The target is a DUF1934 domain-containing protein from Oscillospiraceae.

Target sequence: MEKQVFINIEGSHSGPEDSYSSQTNTQGVLRLLENGYELSYEEPDDELKGCVTTLLIEDGGLVTMTRDGAYTTQMVMERGQRHVCHYATPFGDMLLGIFAKKVESSVTEDGGELLLHYTIDVNADLASSNELKITVSGQ

Starting nanobody, numbered sequentially along the chain: QVQLAESGGGLVQPGGSLRLSCSASGGSFSSMAFGWYRQAPGKQRELVASIIGYRNPKTNYADSVKGRFTISRDNVEKRVYLEMNNLKPEDTAVYYCNALYNFKYYWGQGTQVTVSS

The two are predicted to dock like this:
């Protein structure tokens, strides 16, 4: 139904001229839903204290990433489809085009992996390539 | 993770100029958007300038600094600048570099700018 979990987040981000990889460990809550799973965690960075990230992992292969804090974003990832995310920031409103090359989940109530490969354009300009591996395990 | 380092603050007379610099490590600079915030004693932190985008960046400015401040990015040196001209006593504040990267915001430790005669 609902359980506390360990979460490992491995990320790779490629911009036009550089790239960066990272790994983060945190804790969160995994919830069983009628049509999938919900994973939520508080961002561990001091700068993002109180910001909660929620991943809605649907059985049909749709993943929605919502970040609720000072600013709310909602990113929809569906393999082979481009979704537009309206991202309001203090820096200005942005239209993000999210194109997912890979959306794969083995997540169950016992944990598992979520693999996301996607690109982002900003107002149809400046694409980044992102790979995100999220591993969920029991406490 | 991402760490930001500001420099270029100091003491300057009214009408003077300063150039603030911000460098970033622990992430992909080309994928970051940036802002400069300031906080004067007893006041809320406020955004004074921002820059979104890499090849065709879009900038935005607070009304109080338009025409006097210029934000820019140097993608070769991987720095963001705030050129501050015609400085006024009300510009006195701690200035913070802020980066948006991978849907997260990162803050520098700040640099003091003091405008007094």
């Amino acid at each position: 139904m609902e359980k506390q979990v360990f979460i490992n987040i491995e990320g790779s981000h490629s911009g036009p001229e550089d790239s960066y990889s990272s790994q983060t460990n945190t804790q969160g809550v995994l919830r069983l839903l009628e049509n999938g799973y919900e994973l939520s965690y508080e961002e561990p960075d001091d700068e993002l204290k109180g910001c909660v990230t929620t991943l809605l992992i649907e059985d049909g292969g749709l993943v929605t990433m919502t970040r609720d804090g000072a600013y709310t974003t909602q990113m929809v990832m569906e393999r082979g489809q481009r979704h537009v995310c309206h991202y309001a920031t203090p820096f200005g409103d942005m239209l993000l085009g999210i194109f997912a090359k890979k959306v794969e989940s083995s997540v169950t109530e016992d944990g598992g992996e979520l693999l996301l490969h996607y690109t982002i354009d900003v107002n149809a300009d400046l694409a980044s390539s992102n790979e995100l591996k999220i591993t969920v395990s029991g406490q | 993770q991402v760490q930001l380092a500001e420099s270029g603050g100091g003491l300057v007379q009214p009408g003077g100029s300063l150039r603030l610099s911000c460098s970033a490590s622990g992430g992909s600079f080309s994928s970051m958007a940036f802002g400069w915030y300031r906080q004067a004693p007893g006041k809320q932190r406020e955004l004074v300038a921002s820059i979104i985008g890499y090849r065709n960046p879009k900038t935005n400015y607070a009304d109080s600094v338009k025409g006097r401040f210029t934000i820019s990015r140097d993608n070769v040196e991987k720095r963001v600048y705030l050129e501050m001209n015609n400085l006024k006593p009300e510009d006195t504040a701690v200035y913070y570099c802020n980066a948006l990267y991978n849907f997260k915001y990162y803050w520098g430790q700040g640099t003091q700018v003091t405008v007094s005669s």

All structures here, and all judgments of whether binding rises, falls or holds steady, come from computation rather than measurement.

The first design changes the binder's isoleucine 52 to phenylalanine, and it ranks lower than the starting nanobody. Ile52, in CDR2, rests against the target's Phe91, Gly92 and Met94. With phenylalanine, the complex cannot be modelled reliably, perhaps because a rigid ring fits this surface less well than a compact, branched side chain. The starting nanobody remains the reference.

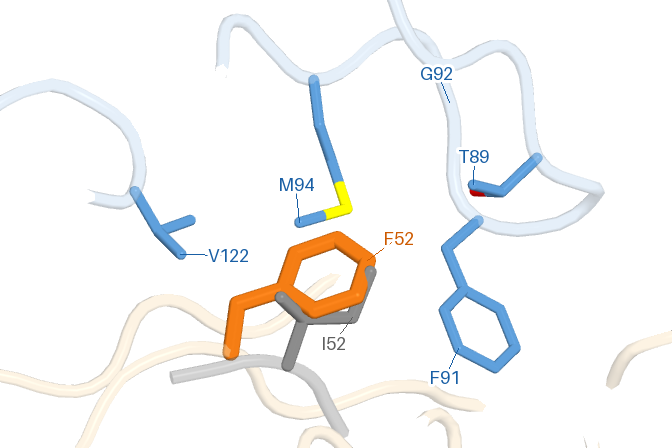
Isoleucine 52 to phenylalanine near the target's Phe91, Gly92 and Met94, with the old side chain gray, the new one orange and target residues blue. Here and below, any dashes link polar atoms that lie close in one sampled model; the text counts only contacts that most of the models share.

Replacing alanine 33 with serine and tyrosine 54 with arginine makes predicted binding stronger. In CDR1, Ser33 keeps alanine's contact with the target's Phe91. In CDR2, Tyr54 lies against the target's Pro16, Glu17 and Leu126 and hydrogen-bonds to Glu17, whereas Arg54 forms a salt bridge with the target's Asp125. The binder also shifts: its Phe29 and Ser30 give up hydrogen bonds to the target's Asp18, while Ser28 and Phe29 bond to the target's Glu17. The charge pairing is a plausible benefit, but neither replacement is tested alone. Both enter the reference.

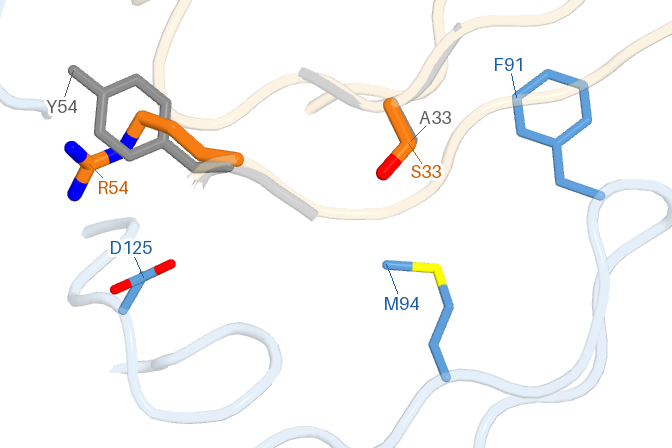
Alanine 33 to serine and tyrosine 54 to arginine, with the old binder laid onto the new pose, near the target's Phe91, Met94 and Asp125.

With phenylalanine 103 changed to tryptophan, computed binding stays about level. Phe103, in CDR3, sits on a largely hydrophobic patch formed by the target's Thr73, Met75, Tyr87, Leu96 and Ile120. Tryptophan keeps these contacts except Thr73, and the binder's Ser28 leaves the target's Gly15. The patch seems to accept a larger aromatic ring without rewarding it, and the reference keeps phenylalanine.

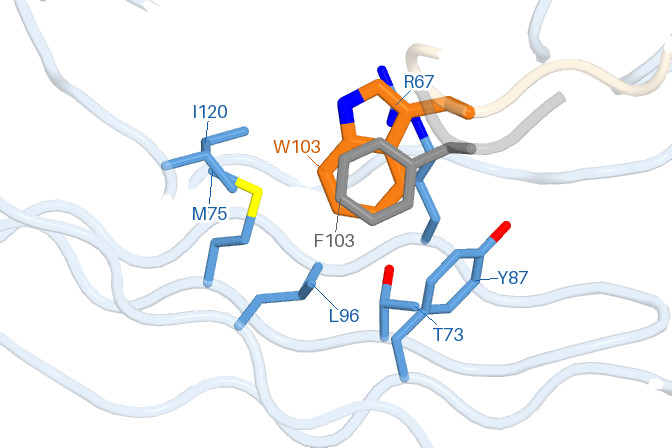
Phenylalanine 103 to tryptophan among the target's Thr73, Met75, Tyr87, Leu96 and Ile120.

Changing phenylalanine 34 to methionine gives a design that ranks much lower. This CDR1 residue only grazes the target's Phe91, yet the replacement leaves no dependable binding pose. Direct contacts do not explain that. The position usually faces a nanobody's core, so the ring may support the loop from within. Phe34 stays.

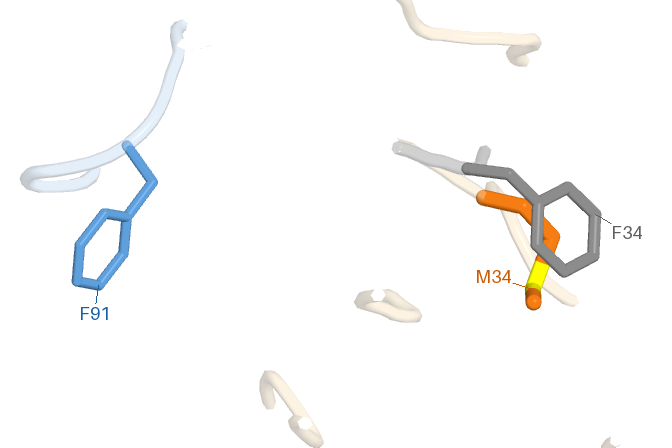
Phenylalanine 34 to methionine beside the target's Phe91.

The next design combines glycine 35 to threonine with phenylalanine 103 to histidine, and it is expected to be a far weaker binder. Its position on the target is uncertain. Threonine adds bulk where CDR1's Gly35 just brushes the target's Phe91, while histidine brings a polar ring to the hydrophobic patch around the target's Leu96 and Ile120. Either could be responsible, and neither is kept.

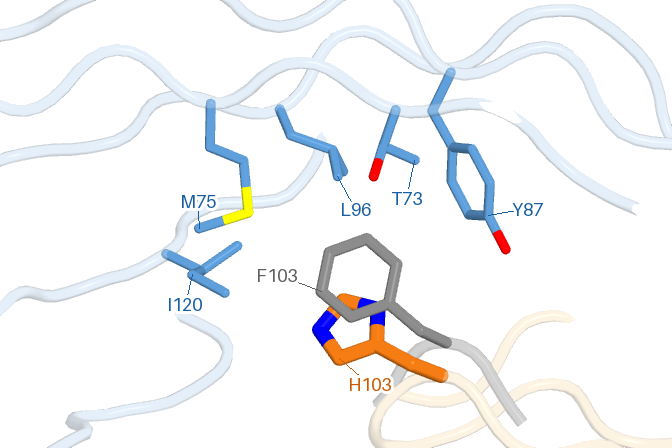
Phenylalanine 103 to histidine, with the variant laid onto the earlier design's pose, near the target's Met75, Tyr87, Leu96 and Ile120.

When asparagine 102 becomes aspartate, computed binding goes up. Both versions of this CDR3 residue hydrogen-bond to the target's His13 and Tyr20 and lean on the histidine ring, so the contacts alone do not account for the gain. A charged carboxylate may simply accept those hydrogen bonds better than a neutral amide of similar shape. Asp102 joins the reference.

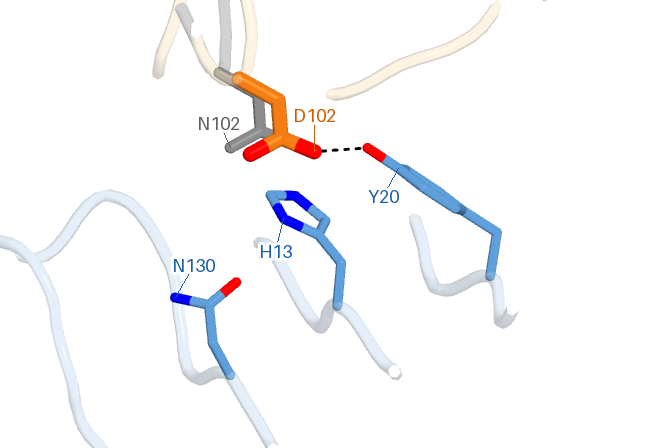
Asparagine 102 to aspartate beside the target's His13, Tyr20 and Asn130.

Replacing tyrosine 105 with phenylalanine is expected to hurt. Tyr105, in CDR3, contacts the target's Pro90 and Phe91; phenylalanine keeps both and adds the target's Tyr71. Farther away, the target's Glu17 loses its contact with the binder's Ser28 and its salt bridge with the binder's Lys78. The missing hydroxyl has no evident hydrogen-bond partner on the target, so its value may be indirect. The reference retains tyrosine.

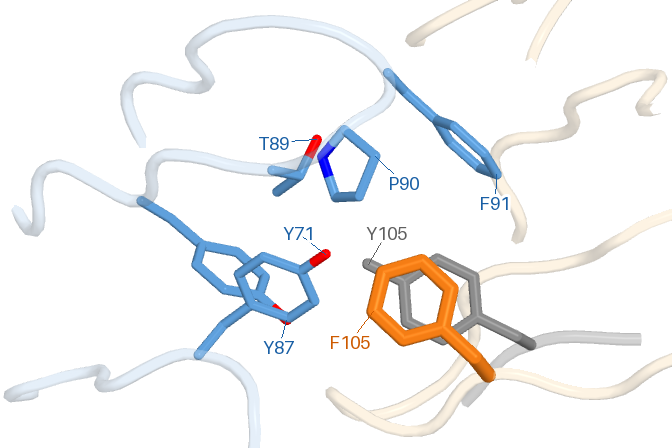
Tyrosine 105 to phenylalanine near the target's Tyr71, Pro90 and Phe91.

A design with serine 31 changed to leucine ranks higher. Ser31, in CDR1, touches the target's Ala127 and hydrogen-bonds to its backbone. Leucine gives up that bond but spreads across the target's Pro16, Leu126, Ala127 and Ser128. The binder's Arg54 also gains contact with the target's Leu126, and its Tyr101 with the target's Asp18, although its Ser28 stops packing against the target's Glu17. Covering this mostly nonpolar surface appears to be worth more than serine's polar link. Leu31 is carried forward.

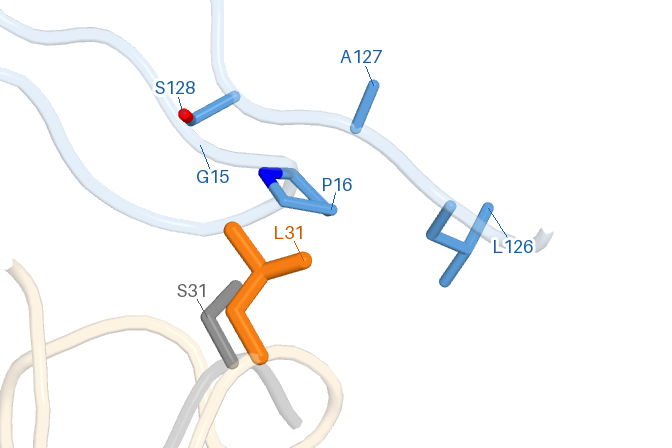
Serine 31 to leucine among the target's Pro16, Leu126, Ala127 and Ser128.

Predicted binding is much weaker after changing leucine 100 to tyrosine. In CDR3, Leu100 fits against the target's Thr89 and Phe91. Tyrosine keeps Phe91 but trades Thr89 for the target's Met94, and the binder's Ser28 and Lys104 lose contact with the target's Gly15 and Glu47, respectively. The longer, polar-tipped ring probably fits this space poorly and unsettles other parts of the interface. Leu100 remains.

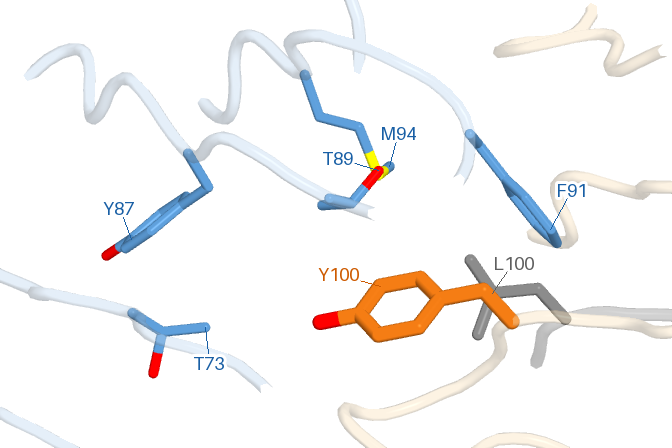
Leucine 100 to tyrosine near the target's Thr89, Phe91 and Met94.

Taking leucine 31 to glycine together with tyrosine 101 to glycine sends computed binding sharply down. Of leucine's broad contact, only a faint touch on the target's Ala127 survives. Tyr101, in CDR3, both packs against and hydrogen-bonds to the target's His13 and Asp18, whereas Gly101 has no lasting partner. The binder moves, and its Ser28 loses backbone bonds to the target's Glu17 and Asp18. New contacts, including a salt bridge from its Lys78 to that aspartate, do not appear to compensate. Lost surface and looser loops could both contribute, and the cost cannot be divided between the replacements. The reference is unchanged.

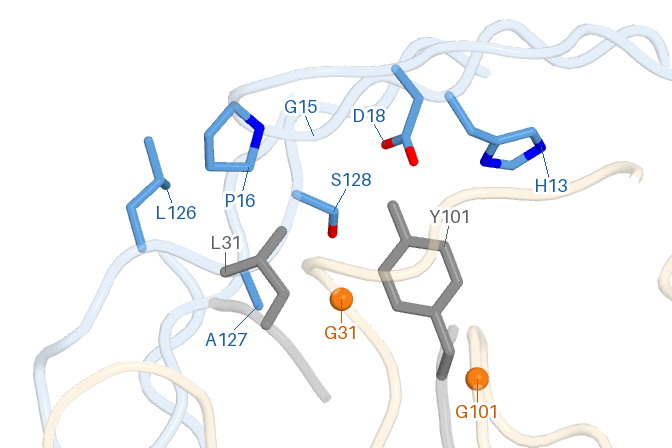
Leucine 31 to glycine and tyrosine 101 to glycine near the target's His13, Pro16, Asp18, Leu126 and Ala127.

Changing tyrosine 105 to aspartate is expected to hurt badly. Tyr105 lies against the target's Phe91, but aspartate contacts the target's Tyr71 instead, and the pose shifts. The binder's Asp102 gains a salt bridge with the target's Arg67, while its Ser28 loses its hold on the target's Gly15, Glu17 and Asp18. A short, charged side chain probably covers Phe91 poorly. Since phenylalanine also ranks lower here, both the ring and the hydroxyl seem to matter, and Tyr105 stays.

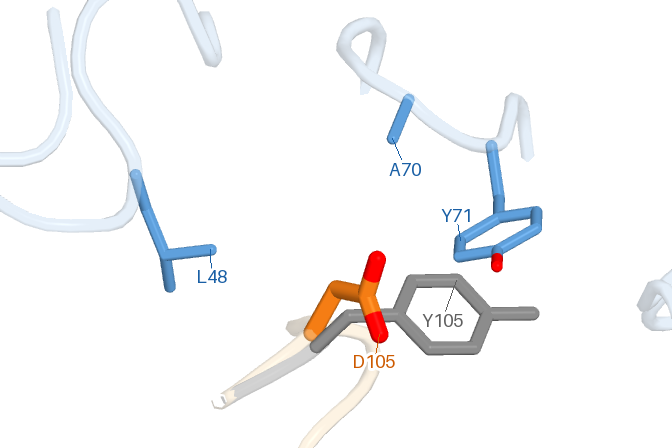
Tyrosine 105 to aspartate, with the old binder laid onto the new pose, near the target's Leu48, Ala70 and Tyr71.

The design carrying glycine 35 to proline ranks far below the reference. Glycine's marginal contact with the target's Phe91 gives way to a complex with no trustworthy pose. Proline may crowd that ring or distort the binder's strand. The earlier threonine design is consistent with a shortage of room here, although it carries another replacement too. Gly35 is retained.

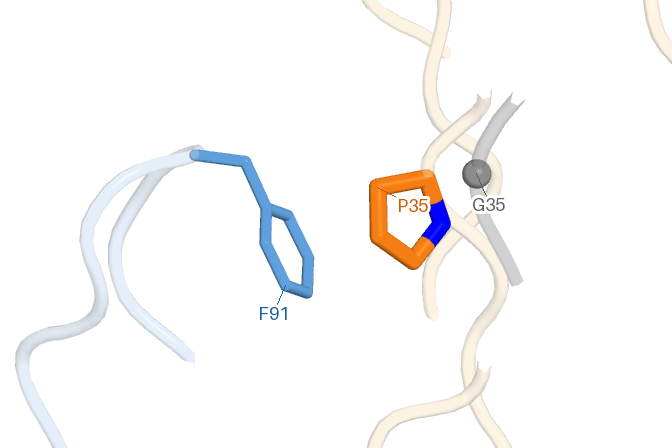
Glycine 35 to proline beside the target's Phe91.

With isoleucine 52 replaced by glutamine, the nanobody is expected to be a weaker binder. Isoleucine's packing against the target's Phe91, Gly92 and Met94 fades to glancing contacts with those residues and Asp93. The binder's Leu31 also slips off the target's Leu126 and Ser128, though its Lys104 gains the target's Leu48. Taken with the phenylalanine result, this suggests that the site needs both nonpolar character and a compact shape. The reference keeps Ile52.

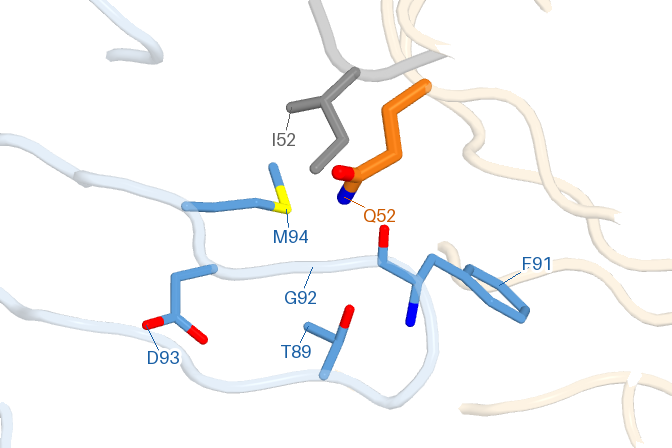
Isoleucine 52 to glutamine near the target's Phe91, Gly92, Asp93 and Met94.

Pairing phenylalanine 103 to leucine with tyrosine 105 to phenylalanine makes predicted binding far weaker. Leu103 touches the target's Tyr87 and forms a backbone hydrogen bond with it, but no longer reaches the target's Leu96 and Ile120. Phe105 contacts the target's Tyr71 and Thr89 as well as Phe91. The drop exceeds that for Phe105 alone, which hints that leucine underfills the hydrophobic patch, but the references differ and Leu103 is not tested separately. Neither replacement is adopted.

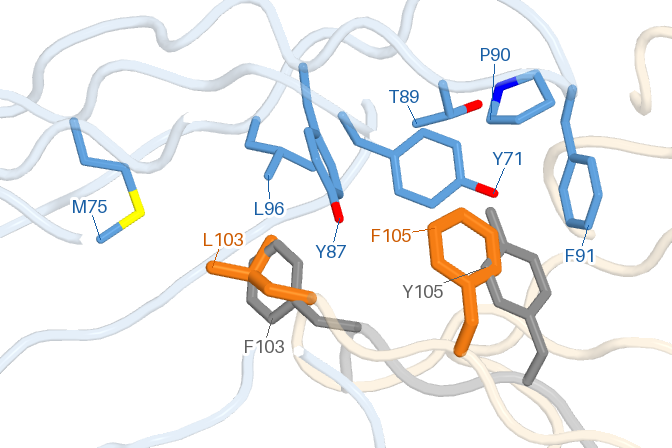
Phenylalanine 103 to leucine and tyrosine 105 to phenylalanine near the target's Tyr71, Tyr87, Phe91 and Leu96.

Computed binding falls steeply when serine 50 to valine accompanies tyrosine 105 to phenylalanine. Ser50, in CDR2, touches the target's Phe91 and hydrogen-bonds to its backbone. Valine keeps the contact but cannot supply the bond, and the binder's framework Asn60 loses its own bond to that backbone. Phe105 keeps the Phe91 contact and adds the target's Pro90. Losing the polar anchors plausibly adds to the cost of Phe105, though valine's share is not isolated. The reference stands.

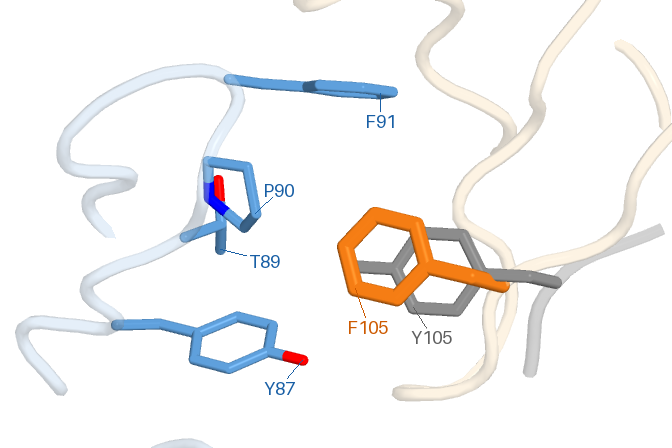
Tyrosine 105 to phenylalanine near the target's Thr89, Pro90 and Phe91.

Changing serine 30 to tyrosine yields a design that ranks much lower. Ser30, in CDR1, only skims the target's Pro16 and Leu126. Tyrosine settles against the target's Glu17 and Leu126, while the binder's Lys104 loses contact with the target's Glu47. These differences do not readily explain so large a drop, although the ring may disturb the binder's seating. Serine is kept.

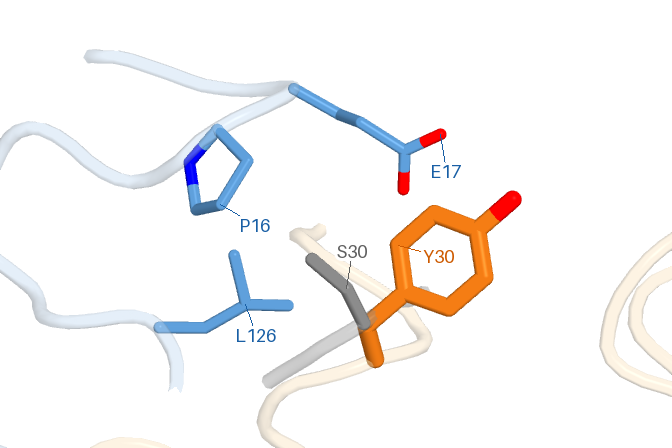
Serine 30 to tyrosine near the target's Pro16, Glu17 and Leu126.

The best design overall carries serine 31 to leucine, alanine 33 to serine, tyrosine 54 to arginine and asparagine 102 to aspartate. It ranks far higher than the starting nanobody, and its interface is predicted with confidence.

Final sequence: QVQLAESGGGLVQPGGSLRLSCSASGGSFSLMSFGWYRQAPGKQRELVASIIGRRNPKTNYADSVKGRFTISRDNVEKRVYLEMNNLKPEDTAVYYCNALYDFKYYWGQGTQVTVSS

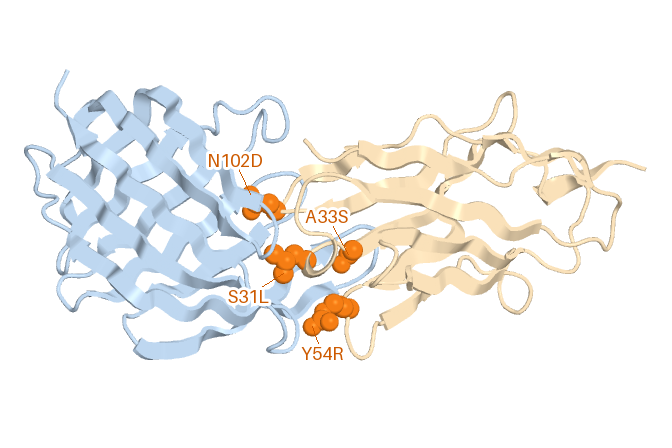
The whole final complex, with the target pale blue, the binder pale orange and the side chains that differ from the start as orange spheres.

Against this target, the predictions favor a binder that closely surrounds the target's Phe91. The binder's Ser33, Leu47, Ser50, Ile52, Asn98, Leu100 and Tyr105 all contact it, and Ser50 and Asn60 hydrogen-bond to its backbone. Binder positions 52 and 100 do best with branched aliphatic side chains, and 105 with tyrosine. Beyond this cluster, the models favor phenylalanine or tryptophan at binder position 103 for the target's Tyr87, Leu96 and Ile120, and leucine at 31 for the target's Pro16, Leu126 and Ala127.

The favored polar partners are aspartate at binder position 102 for the target's His13 and Tyr20, and tyrosine at 101 for the target's His13 and Asp18, with the binder's Ser28 holding the target's Glu17 and Asp18. The best model also sets positive charges against acidic target residues: the binder's Arg54 and Arg55 meet Asp125, its Lys78 meets Glu17, and its Lys104 meets Asp45.

The predictions argue against large rings at binder positions 30, 52 and 100, against glutamine at 52, and against giving up Tyr105 or the hydrogen bonds to the target's Phe91 backbone. They also favor leaving the binder's Phe34 and Gly35 alone, however little these residues touch the target.